# A nanobody against the strand surface of a UPF0235 protein

An exposed stretch of β-sheet poses a mixed chemical problem. Its small aliphatic side chains offer limited surface to bury, and they lie among backbone groups and charged residues that are costly to strip of water unless a partner replaces it. This site on the UPF0235 protein SAMN05428967_1923, from Hyphomicrobiales, was largely of that kind, and the binder was a 115-residue nanobody. All structures and effects on binding here came from a prediction model, so they are plausible estimates rather than measurements.

Target sequence: MIDRQSCFRDVTDGVIVFVRLTPKSTKDAVEGVALAADRHAHLKVRVRAVPEDGKANAALEKLLAKELGVATGEVAVVSGATSRLKQIKILGDPHALASKLEALGSPKA

Starting nanobody: QLQLVESGGGLVQAGGSMRLSCAASRNIDDFVMGWHRQAPGKQRELVAKIYRGYIYYADSVKGRFTISRDNTKNTVYLQMNSLKVEDTAVYYCAAIDTDTFKTYWGQGTQVTVSS

The predicted pose of the binder on its target:
Amino acid sequence: MIDRQSCFRDVTDGVIVFVRLTPKSTKDAVEGVALAADRHAHLKVRVRAVPEDGKANAALEKLLAKELGVATGEVAVVSGATSRLKQIKILGDPHALASKLEALGSPKA
Amino acid sequence: QLQLVESGGGLVQAGGSMRLSCAASRNIDDFVMGWHRQAPGKQRELVAKIYRGYIYYADSVKGRFTISRDNTKNTVYLQMNSLKVEDTAVYYCAAIDTDTFKTYWGQGTQVTVSS
Repeated sequence: MIDRQSCFRDVTDGVIVFVRLTPKSTKDAVEGVALAADRHAHLKVRVRAVPEDGKANAALEKLLAKELGVATGEVAVVSGATSRLKQIKILGDPHALASKLEALGSPKA
Repeated sequence: QLQLVESGGGLVQAGGSMRLSCAASRNIDDFVMGWHRQAPGKQRELVAKIYRGYIYYADSVKGRFTISRDNTKNTVYLQMNSLKVEDTAVYYCAAIDTDTFKTYWGQGTQVTVSS
């Protein structure tokens, strides 16, 4: 089953989330889902942290952990360390994580 | 296809220091490397991780523990200073393959901190 509008996919011990990160912003926020030019959905995220020395990546991990109600250690950037388009592995129950991610992708979030 | 072997654990008095090592069976440049710990009766928790230039520490260990790696030896270290009884746990090395997203775990090494 292919869901090209989903910003995440299940893996054995969690989910992979596709994120578009805007660093050096005025706020730390999750701003819903948008389609990229390749029609792949990304969760839009802003962080105040600068994109240097992994600071933006660390801020992203902390923000997602807070929004998903998981420990920061369960969230890890696994692709796109120097790119604004990133893949994030989140450890946990895929069903519980999927429900929370669908809520975060809502425009009213 | 990745083997991780931890070493360096043992018994240490509170306030003491200990260094753990995690030897990987191949190059670790493209892995998110981390240390987790599990105390008796508790869930396993992340202690520290390192990925390229990014390092994370759990709040409970910030300022006391230091993660580092030596890519020429395919080895990750955890330097633990100012140890407390609540640091007593089995410490596990973990690696997330950034190509396949598979997570590999070592067998663990016991750290016991006595008062």

Numbering is sequential along each chain and follows no antibody scheme.

In the starting model, the nanobody's CDR3 lay over the target's strands, with I96, T98 and F101 gathered around target V78, and T103 hydrogen-bonded to target K89. In CDR2, K49 formed a salt bridge with target E61 and a hydrogen bond to the backbone of target V75. Binder Y51 met target A81, Y54 lay against the target helix carrying A58 and E61, and Y56 touched target T72. Framework residue L46 rested on target G73.

## The target's strands, approached from CDR2 and CDR3

Following Y51R in CDR2, the complex showed severely impaired predicted binding relative to the start. The tyrosine had leaned on A81 in a target loop, whereas with arginine the model could not place the nanobody reliably. A flexible, charged side chain was probably a poor substitute for a flat ring against an alanine methyl group.

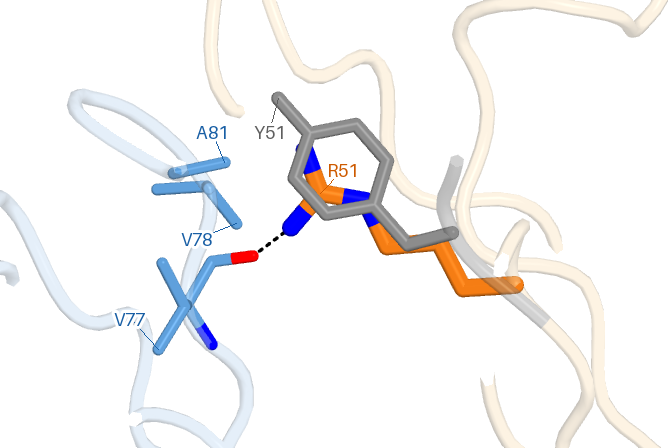
Y51R, with the old side chain in gray, the new one in orange and target V77, V78 and A81 in blue. Throughout, dashed lines are the polar contacts of just the one model drawn; some don't hold up in repeat predictions, and the text doesn't count them.

The next design carried I96A in CDR3, and its computed binding was far weaker than that of the starting nanobody. Isoleucine had made a hydrophobic contact with target V78, and the alanine variant had no dependable docking arrangement. Cutting the side chain back to a methyl presumably left that valine poorly covered.

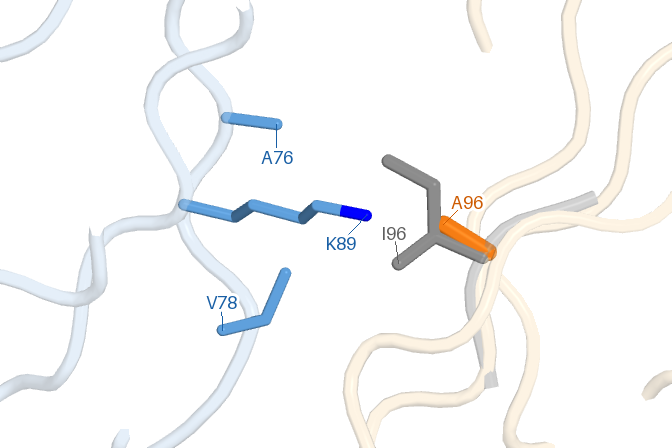
The I96A variant laid onto the earlier design's pose, with target A76, V78 and K89.

T98V, also in CDR3, was a large predicted loss for binding. Threonine had sat against target V78, and with valine the position of the nanobody became uncertain. The two side chains have nearly the same shape, with a methyl replacing a hydroxyl. That hydroxyl may have supported the loop or faced water, although it had shown no hydrogen bond to the target.

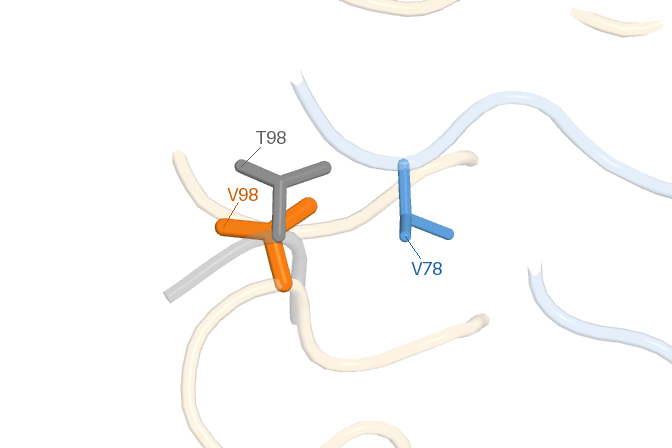
T98V beside target V78.

By the model's reckoning, the CDR3 variant F101M was a stronger binder than the start, and it became the best design so far. Phenylalanine had contacted target R9, I16 and V78 while its backbone hydrogen-bonded to target K89. Methionine gave up R9 and kept the rest. Its flexible, nonpolar chain may have fitted the branched side chains of I16 and V78 more comfortably than a rigid ring.

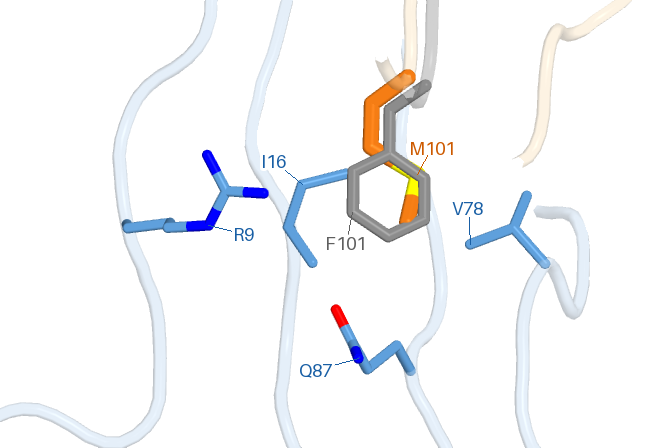
F101M among target R9, I16, V78 and Q87.

With Y51W added to the F101M design, modelled binding suffered badly. In this background the CDR2 tyrosine lay against target V78, and tryptophan reached V78, S79 and A81. The wider footprint did not explain the loss, though it showed that touching more of the target need not mean a better fit.

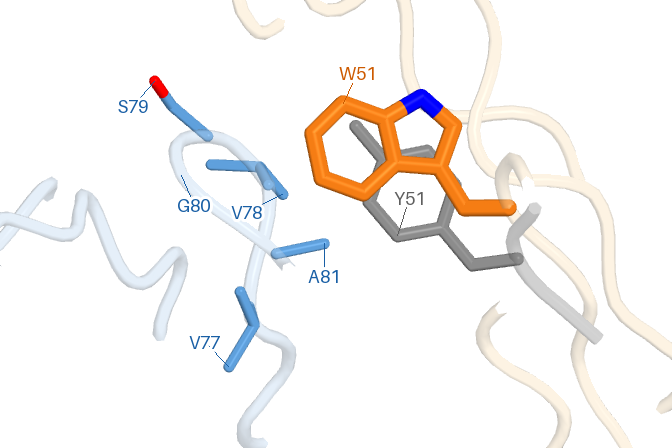
Y51W alongside the target segment from V77 to A81.

The I96W variant was expected to lose much of the F101M design's affinity. Where isoleucine had nestled against target V78, tryptophan left the model without a credible complex. Since alanine had also fared poorly, this CDR3 position seemed to need a particular size or shape, which an indole probably overfilled.

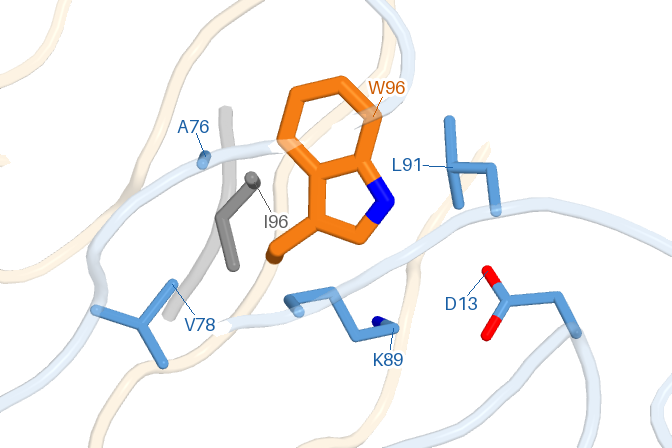
I96W with target D13, A76, V78, K89 and L91.

## CDR1 and the loops in contact with the target

Following D29G in CDR1, the complex showed improved predicted binding, making D29G+F101M the best design so far. Neither aspartate nor glycine held a persistent contact with the target, so the contacts offered no direct explanation. Removing a negative charge or freeing the backbone might have helped the neighbouring loops settle.

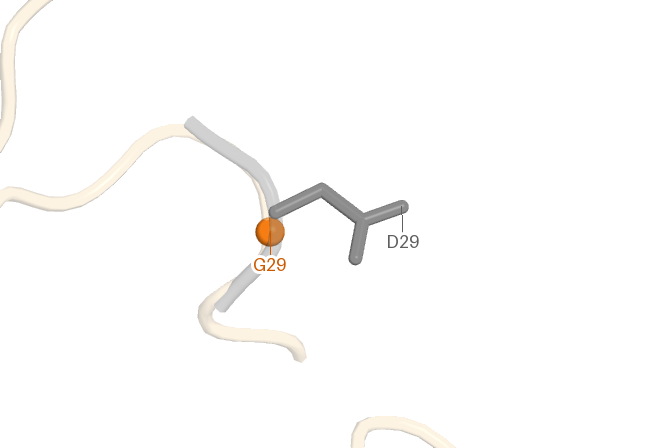
D29G, with no target residue near enough to be drawn.

Y51W was then assessed on D29G+F101M, and its computed binding was weaker than that of its parent. Here the tyrosine hydrogen-bonded to the backbone of target V78 and contacted V78 and A81. Tryptophan spread over target V77, V78, S79 and A81 but lacked that bond. Nearby, binder Y54 lost its contact with target N57 and its hydrogen bonds to target E61 and the A58 backbone. The larger ring appeared to gain surface at the expense of polar interactions across CDR2.

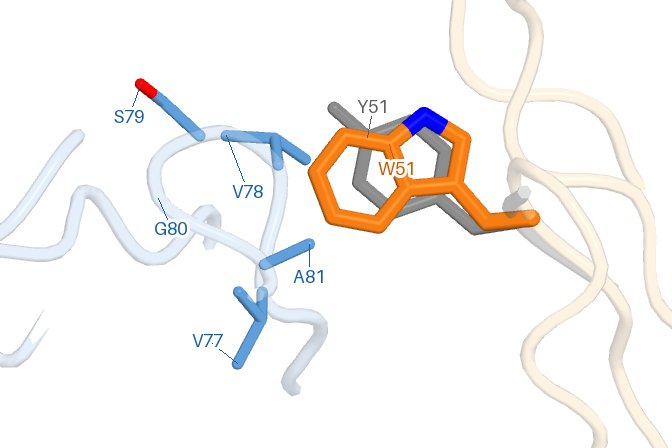
Y51W in the D29G+F101M background, with target V77, V78, S79, G80 and A81.

T98W was a heavy loss for modelled binding. The compact threonine had touched target V78, while the tryptophan variant could not be docked with any certainty. So large a ring was probably hard to accommodate where binder I96 and M101 converged on the same valine, although the earlier result with T98V suggested that bulk was not the only constraint.

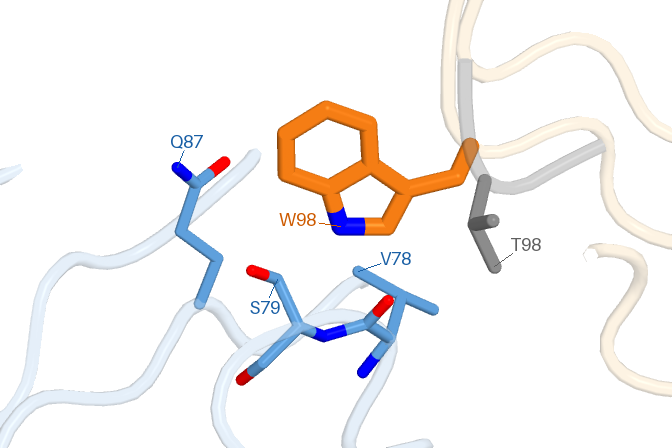
T98W near target V78, S79 and Q87.

The model judged T103W, further along CDR3, a much weaker binder than the best design so far. Threonine had hydrogen-bonded to target K89 and rested against target L91, and no trustworthy arrangement emerged with tryptophan. A small side chain bearing both a hydroxyl and a methyl seemed well matched to neighbouring lysine and leucine residues, a role that an indole could hardly copy.

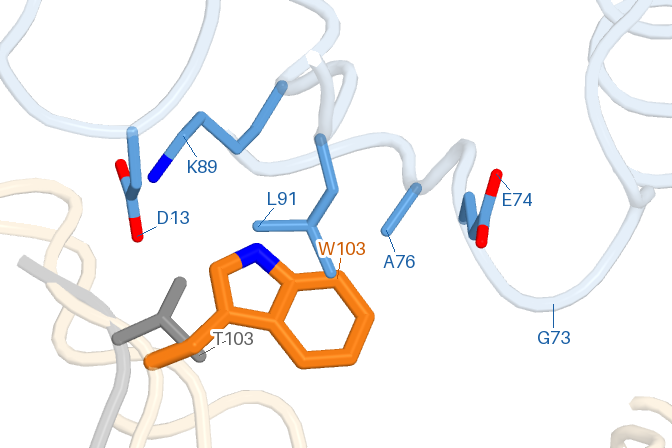
T103W with target D13, G73, E74, A76, K89 and L91.

With M101F, which restored the original CDR3 residue while retaining G29, predicted binding suffered. Phenylalanine regained target R9 and preserved the contacts with target I16 and V78, along with the backbone hydrogen bond to K89. Methionine had now been preferred with either residue at binder position 29. Reaching R9 apparently did not repay whatever the ring cost in fit, and M101 stayed.

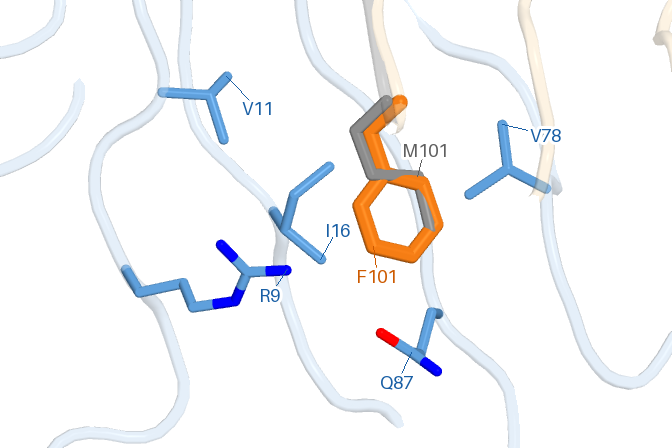
M101F among target R9, V11, I16, V78 and Q87.

## The CDR2 turn and the target helix

The Y54Q variant was predicted to lose a great deal of affinity relative to D29G+F101M. The binder's tyrosine had lain across target G54, N57 and E61, hydrogen-bonding to E61 and to the backbone of A58. With glutamine, the model found no convincing binding mode. An amide can form hydrogen bonds too, but it presumably lacked the reach and broad, rigid face needed against this part of the helix.

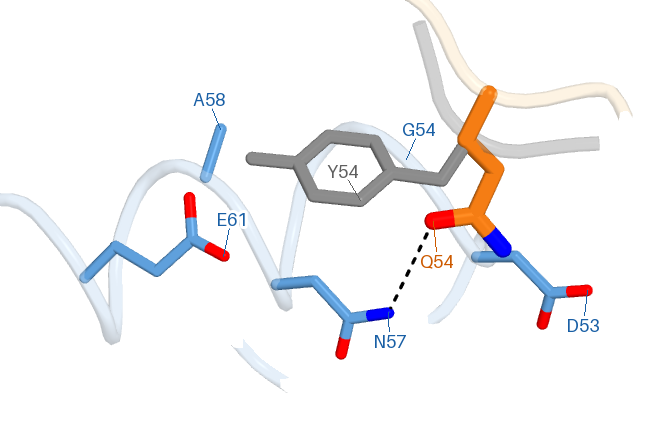
Binder mutation Y54Q with target D53, G54, N57, A58 and E61.

After G53T at the adjacent CDR2 position, computed binding improved, and D29G+G53T+F101M became the best design so far. Neither residue engaged the target consistently, so the gain had no evident source in the contacts. Threonine restricts the backbone much more than glycine does, and it may have steadied the turn that presented binder Y51 and Y54.

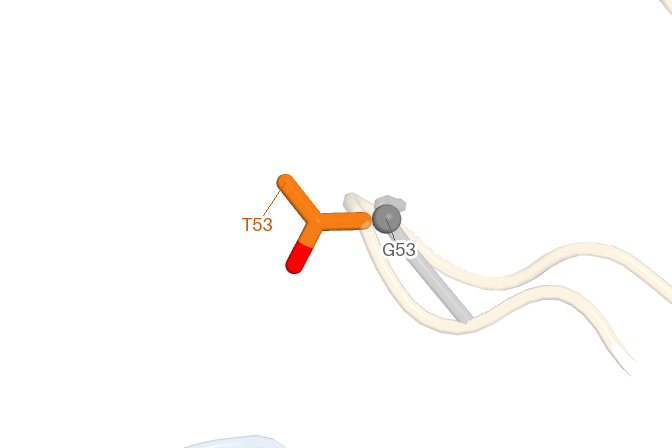
G53T, with no target residue within drawing distance.

## CDR3 around target V78 and K89

T98I was assessed on this triple mutant, and its predicted binding was weaker than that of the parent. Isoleucine contacted target V78 just as threonine had, which left the difference unexplained by contacts alone. Like valine, it kept the β-branch and removed the hydroxyl, again suggesting that extra hydrophobicity could not replace threonine's polar group.

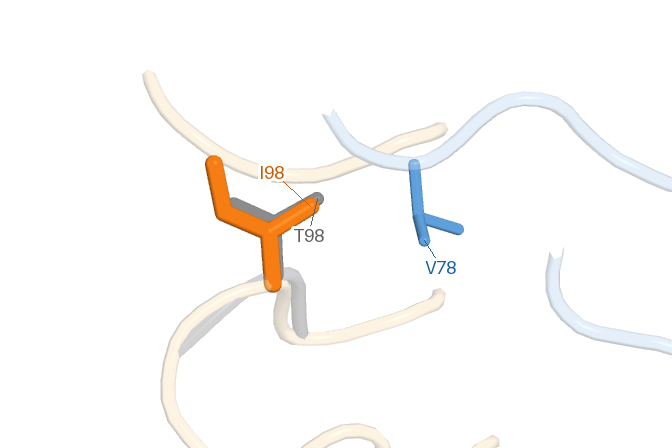
T98I beside target V78.

I96M was a major loss for computed binding. Isoleucine had still been seated against target V78, but the methionine variant yielded no well-defined complex. These residues are similar in volume and both nonpolar. Together with the alanine and tryptophan results, this pointed to a need for isoleucine's branched shape, even though methionine had suited binder position 101.

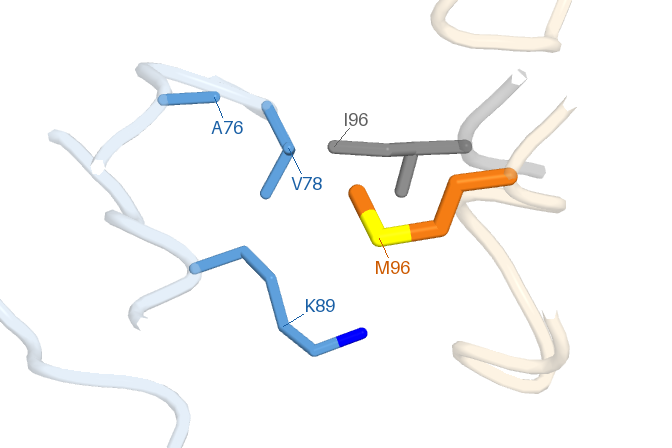
I96M with target A76, V78 and K89.

In the model's estimate, T98A bound far more weakly than the best design so far. Alanine only grazed target V78, which threonine had contacted fully, and binder T103 lost its contact with target L91. Shortening this side chain thus seemed to loosen CDR3 beyond the mutated position. Of the residues tried here, only threonine combined moderate bulk with a hydroxyl.

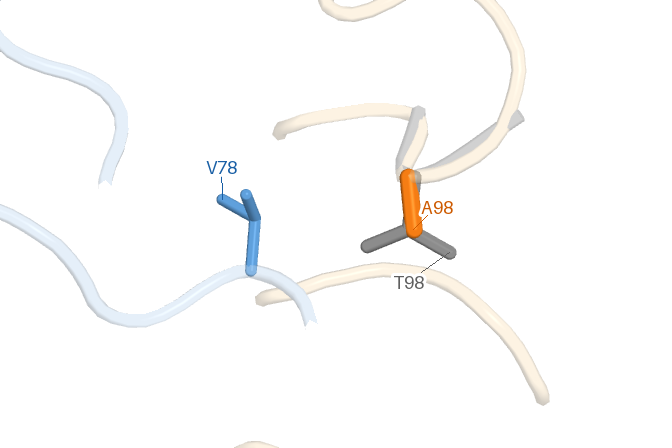
T98A beside target V78.

As for K102E in CDR3, predicted binding was essentially unaffected. Both lysine and glutamate merely brushed target K89, and the contact between binder T103 and target L91 disappeared in the variant. A negative charge near a lysine can be favourable, but this side chain was probably too loosely engaged to benefit. The mutation was not carried forward.

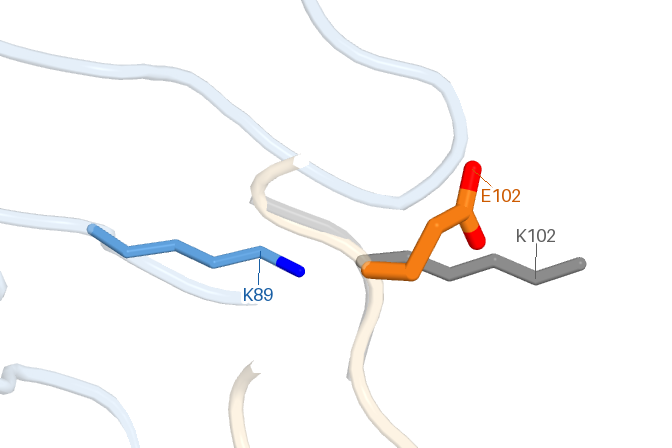
K102E near target K89.

## The whole interface

The best design overall was D29G+G53T+F101M. It was predicted to bind far better than the starting nanobody, and its interface was modelled with confidence.

Final nanobody: QLQLVESGGGLVQAGGSMRLSCAASRNIGDFVMGWHRQAPGKQRELVAKIYRTYIYYADSVKGRFTISRDNTKNTVYLQMNSLKVEDTAVYYCAAIDTDTMKTYWGQGTQVTVSS

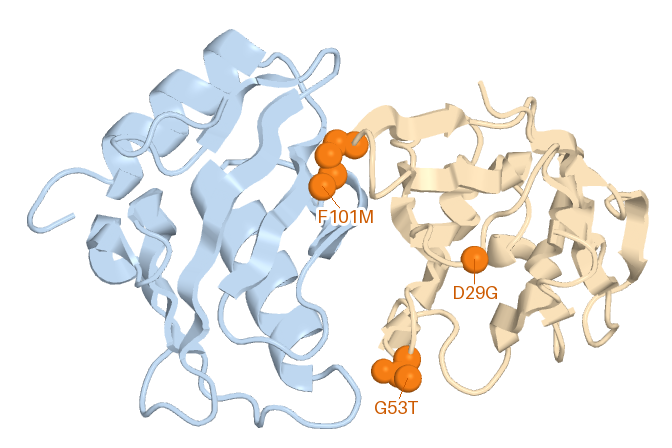
The whole final complex, with the target in pale blue, the binder in pale orange and the side chains that differ from the start as orange spheres.

The predictions favoured a binder that fitted closely around target V78, using V32 from CDR1, Y51 from CDR2, and I96, T98 and M101 from CDR3. The preferred side chains were a branched aliphatic isoleucine at 96, a small, hydroxyl-bearing threonine at 98, and a flexible methionine at 101 that also reached target I16. Beside this cluster, the backbone of binder M101 hydrogen-bonded to target K89, and a compact, polar T103 engaged both K89 and L91.

In CDR2, the model favoured tyrosines that combined ring contacts with hydrogen bonds: Y51 to the backbone of target V78, and Y54 to target E61 and the A58 backbone. Binder K49 kept its bonds to target E61 and V75, Y56 lay against target A58, and framework H36 and L46 covered target G73, though these positions were never varied. Away from direct contact, glycine at binder position 29 and threonine at 53 were preferred, possibly for their effects on loop conformation.

The predictions argued against tryptophan at binder positions 51, 96, 98 and 103, against trimming 96 or 98 to alanine, and against exchanging Y51 or Y54 for the flexible polar residues tried. They also disfavoured an unbranched chain at 96 and a purely hydrophobic one at 98. On this surface, they favoured matched shape and preserved hydrogen bonds over added bulk.